# Point mutations in a minibinder against a nucleotidyl transferase domain protein

The starting design was a 79-residue helical minibinder modeled against a polymerase nucleotidyl transferase domain-containing protein from Alphaproteobacteria. All structures and binding effects were predicted from computed interfaces rather than measured.

Target sequence: MDRNTAIDRLKAHEAQLRAMGVVSLSLFGSTARGEQRPDSDVDVAAKLVDDGRIGLFEVAAIGEAVREALGVAVDMVTEPARKARLQHEIDRDRVCVF

Starting binder sequence: MSKKMKKIDKYLLEIAQIIGGGYMQLYKVAKKAEKIWKKGKNPLDFAEKETLKVAKKRDPDDLKEVKKIFKKMYKELGN

Binder residues L12 and L13 in helix 1 and Y23, L26 and Y27 in helix 2 covered a hydrophobic target patch formed by G55, L56, F57, V59 and A60. Y23 also hydrogen-bonded to target T78, while binder Q17 and I18 met target R82. Salt bridges joined binder R58 to target D75, and binder D59 and D62 to target K83. Each variant was compared with the parent sequence, the best design at that point.

## L to V at position 12

In silico, L to V at position 12 lowered affinity for the target. This helix 1 residue still touched target L56, but binder L26 lost its contact with L56 while binder D9 gained one. The shorter side chain may have shifted the local packing unfavorably. Leucine was retained.

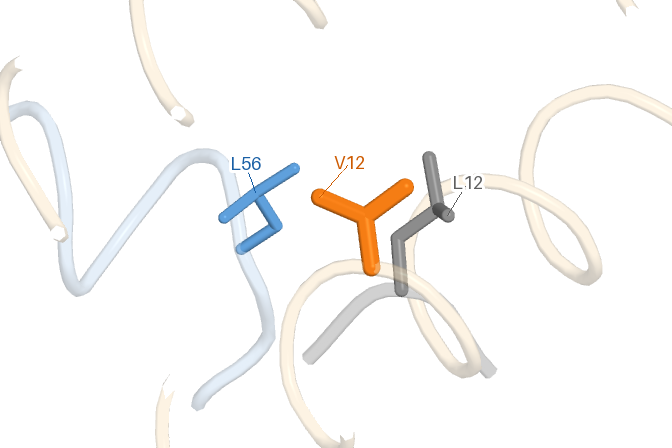
L to V at position 12 beside target L56, with the old side chain gray, the new one orange and the target blue. Dashes in these pictures mark polar contacts in a single prediction; a bond that most other predictions lack is treated as absent in the text.

## Y to W at position 23

Y to W at position 23 yielded a binder predicted to grip less firmly than the parent sequence. Both rings reached from helix 2 to target V59 and T78, but tryptophan hydrogen-bonded to the target M76 backbone instead of T78. The bulkier indole apparently substituted poorly, and tyrosine stayed.

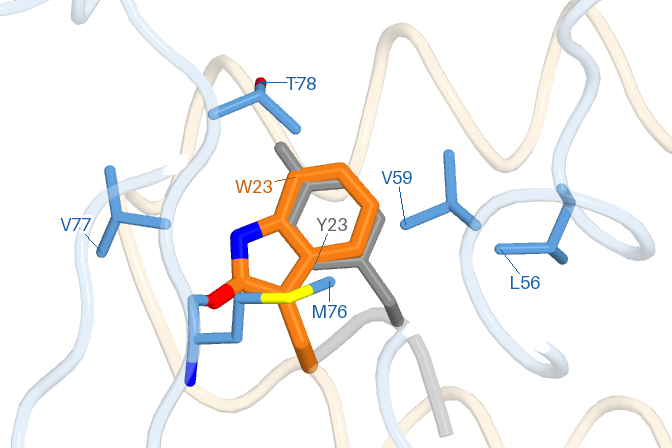
Y to W at position 23, with target V59, M76 and T78.

## I to L at position 18

With I to L at position 18 in place, the modeled binder appeared to match the parent sequence. Isoleucine in helix 1 rested against target R82, whereas leucine only grazed R82 and K83, suggesting that this packing contributed little. The mutation was not kept.

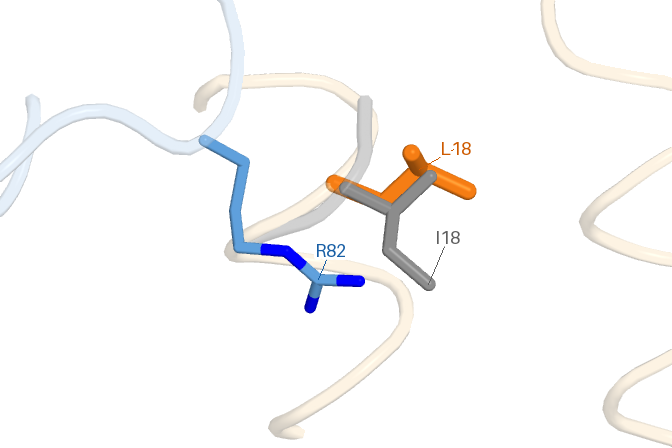
I to L at position 18, with target R82.

## Y to S at position 23

When Y to S at position 23 was modeled, the complex was destabilized. Serine lost the packing against target V59 and T78 and the hydrogen bond to T78, probably because it was too short. New contacts from binder D9 to target L56 and F57 did not compensate, and tyrosine was retained.

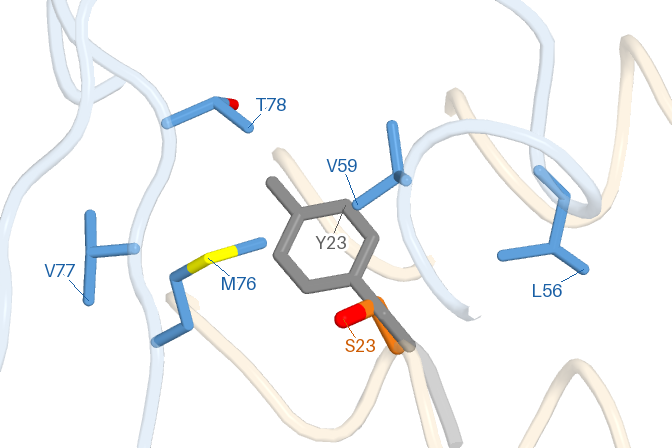
Y to S at position 23, with target L56, V59 and T78.

## M to Y at position 24

In the variant with M to Y at position 24, predicted binding was about as strong as in the parent sequence. Methionine in helix 2 brushed target A60 and E64, and tyrosine brushed only A60. The ring found no substantial packing and was not adopted.

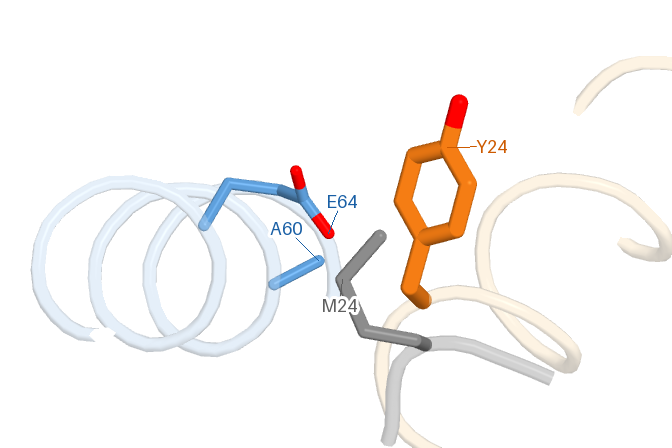
M to Y at position 24, with target A60 and E64.

## M to E at position 24

M to E at position 24 made no appreciable difference to computed binding. Glutamate lay more closely against target A60 and E64 and hydrogen-bonded to the E64 backbone. Repulsion between the acidic side chains, and a lost contact between binder L13 and target V59, may have offset those gains. Methionine stayed.

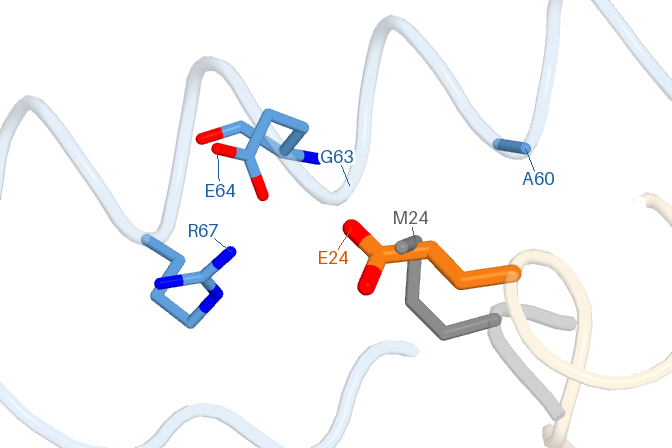
M to E at position 24, with target A60, G63, E64 and R67.

## G to I at position 20

G to I at position 20 was predicted to lower affinity. Glycine, in the loop between helices 1 and 2, made only glancing contact with target V77 and L86. Isoleucine pressed against target K83 and L86, while binder L26 left target L56 and binder M1 and D9 gained contacts. The added bulk may have repositioned the binder, and glycine was kept.

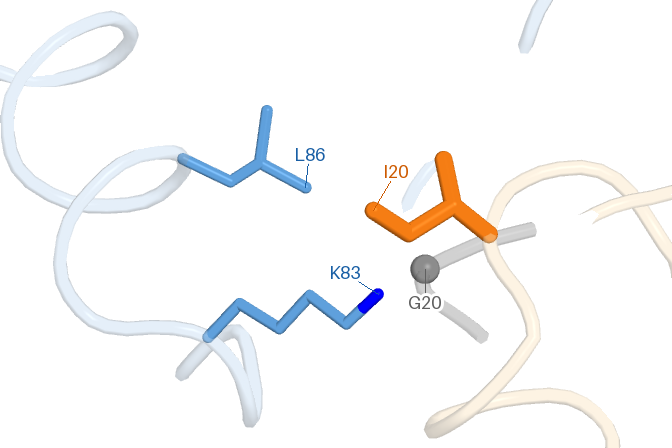
G to I at position 20, with target K83 and L86.

## G to N at position 78

G to N at position 78 yielded a binder expected to hold about as firmly as the parent sequence. Neither residue made persistent target contact from this C-terminal loop, consistent with the neutral result. The mutation was dropped.

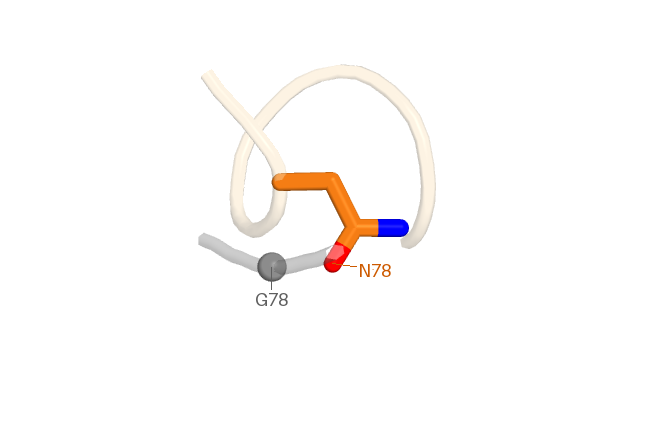
G to N at position 78, with no target residue near enough to draw.

## Q to E at position 17

With Q to E at position 17, the binder appeared to equal the parent sequence in predicted affinity. The hydrogen bond from helix 1 to target R82 gave way to a marginal contact, and no salt bridge formed despite the opposite charges. Glutamine remained.

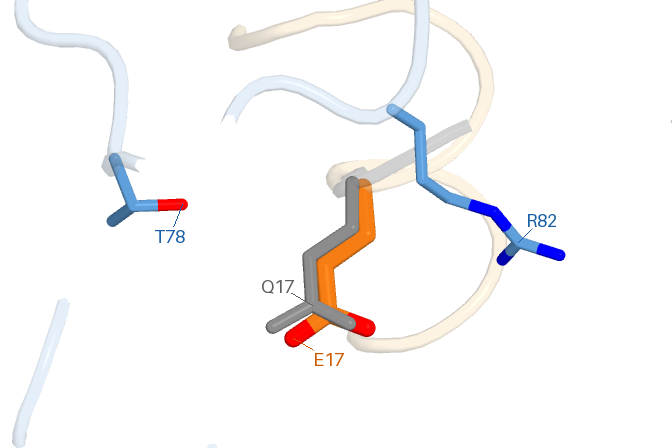
Q to E at position 17, with target T78 and R82.

## D to P at position 62

When D to P at position 62 was modeled, the stability of the complex was essentially unaffected. Proline removed the salt bridge from helix 4 to target K83. Elsewhere, binder M1 and D9 gained contacts and L26 lost one. The bridge may have been dispensable because binder D59 also paired with K83. Aspartate was retained.

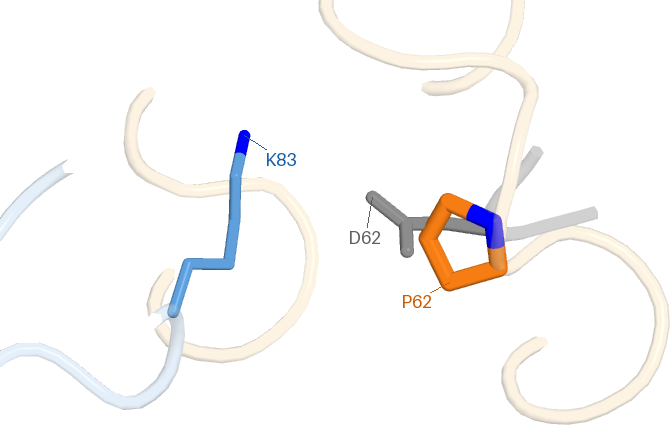
D to P at position 62, with target K83.

## M to V at position 24

In the variant with M to V at position 24, computed binding was comparable to that of the parent sequence. Valine packed against target A60, which methionine had only skimmed, but this small nonpolar contact seemed to add little. It was not carried forward.

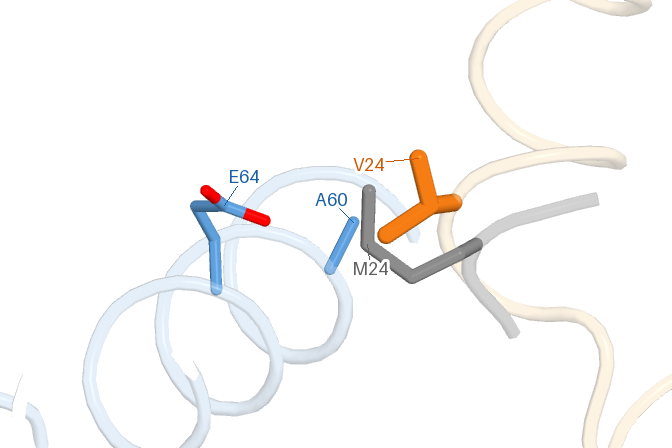
M to V at position 24, with target A60 and E64.

## L to F at position 13

L to F at position 13 made predicted binding far better. Phenylalanine in helix 1 met the same target residues as leucine, G55, L56 and V59, while binder L12 lost contact with L56. The contacts alone did not explain the gain, but a broad, flat ring may have covered the surface around the glycine more fully. This variant became the parent sequence.

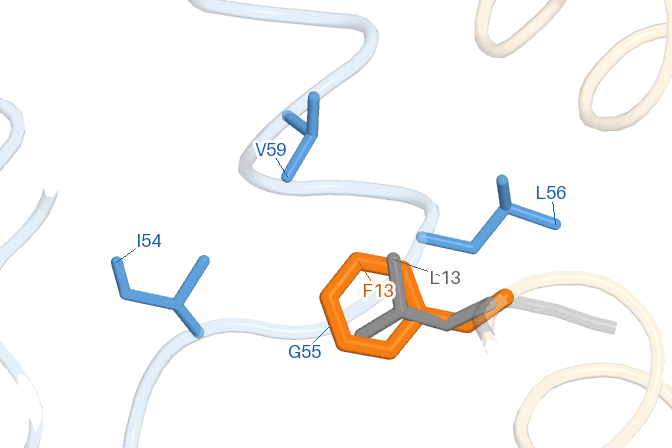
L to F at position 13, with target I54, G55, L56 and V59.

## D to S at position 62

In silico, D to S at position 62 left affinity about the same. A hydrogen bond replaced the salt bridge to target K83, again suggesting that this position did not require a charge. The mutation was not kept.

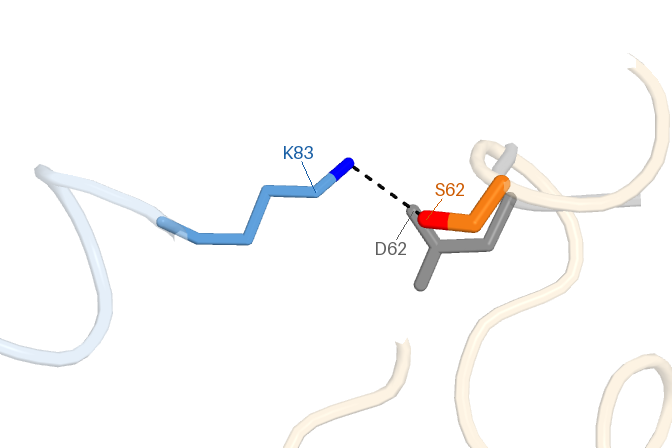
D to S at position 62, with target K83.

## E to D at position 14

E to D at position 14 gave a binder whose predicted grip resembled that of the parent sequence. Both acidic side chains scarcely reached target R82 from helix 1, so shortening probably sacrificed little. Glutamate stayed.

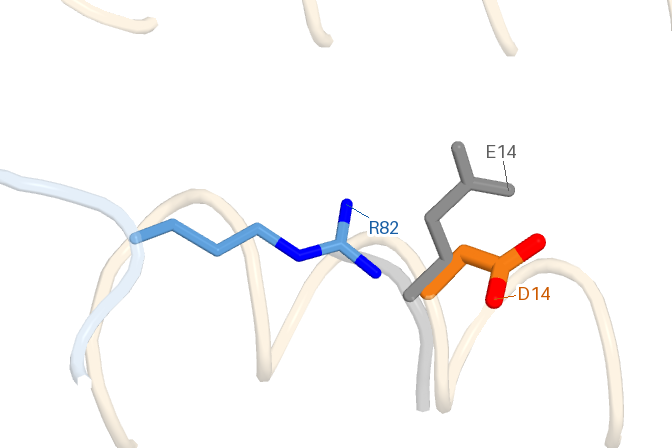
E to D at position 14, with target R82.

## G to V at position 20

With G to V at position 20, the modeled binder fell far short of the parent sequence. Unlike glycine, valine lodged against target K83 and L86. Binder M24 lost its packing against target A60, while binder M1 and D9 gained contacts. As with isoleucine, a β-branched side chain may have strained the loop or displaced the binder. Glycine was retained.

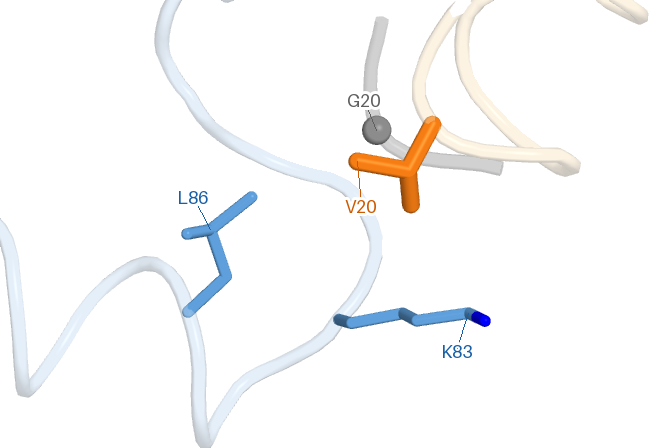
G to V at position 20, with target K83 and L86.

## Y to V at position 27

When Y to V at position 27 was modeled, the complex was stabilized. Valine preserved this helix 2 position's contacts with target L56, F57 and A60. Binder A30 and K31 now reached F57, and binder L12 regained L56, suggesting that the smaller residue let the surfaces settle closer. This variant became the parent sequence.

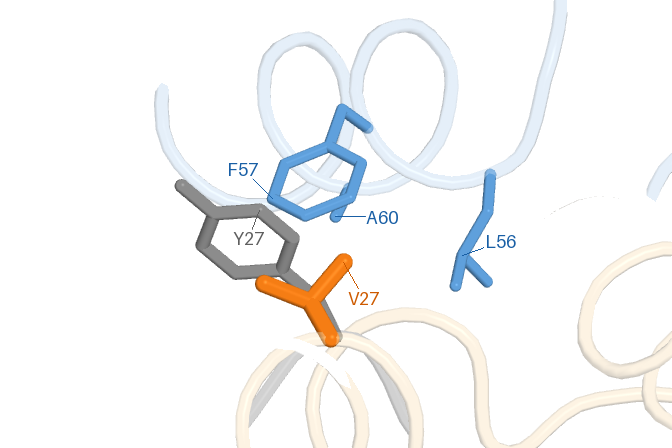
Y to V at position 27, with target L56, F57 and A60.

## R to H at position 58

In the variant with R to H at position 58, predicted binding was far weaker than in the parent sequence. Arginine in helix 3 formed a salt bridge with target D75, whereas histidine made no lasting contact, probably because it is shorter and mostly uncharged. Arginine was kept.

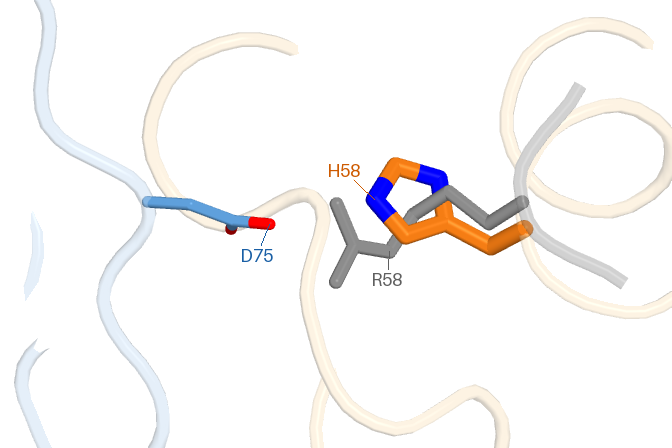
R to H at position 58, with target D75.

## D to V at position 9

D to V at position 9 improved computed binding. Aspartate in helix 1 lay against target F57, and valine covered both L56 and F57. Binder M1 gained contact with F57, although binder L12 and A30 lost their contacts. A nonpolar side chain likely suited this hydrophobic surface better than a carboxylate, and the mutation was adopted.

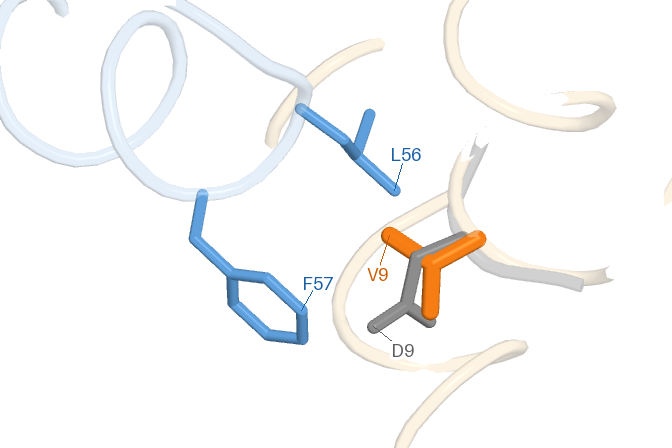
D to V at position 9, with target L56 and F57.

## Final design and target preferences

The best design combined L to F at position 13, Y to V at position 27 and D to V at position 9. It was predicted to bind far better than the starting design, with a confidently modeled interface.

Final binder sequence: MSKKMKKIVKYLFEIAQIIGGGYMQLVKVAKKAEKIWKKGKNPLDFAEKETLKVAKKRDPDDLKEVKKIFKKMYKELGN

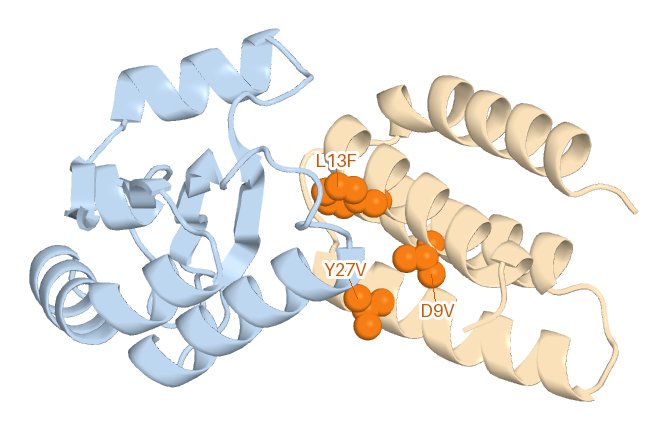
The final complex, with the target pale blue, the binder pale orange and side chains differing from the start as orange spheres.

The predictions favored close nonpolar coverage of the target patch around L56, F57 and V59. On the binder, that meant phenylalanine at position 13, compact valines at 9 and 27, and tyrosine at 23, which both packed and hydrogen-bonded to target T78. They also strongly favored arginine over histidine at binder position 58, opposite target D75.

Binder positions 14, 17, 18, 24, 62 and 78 tolerated the mutations tried. The changes to avoid were β-branched residues in place of binder G20, tryptophan or serine in place of Y23, shortening L12 to valine, and losing the R58 salt bridge.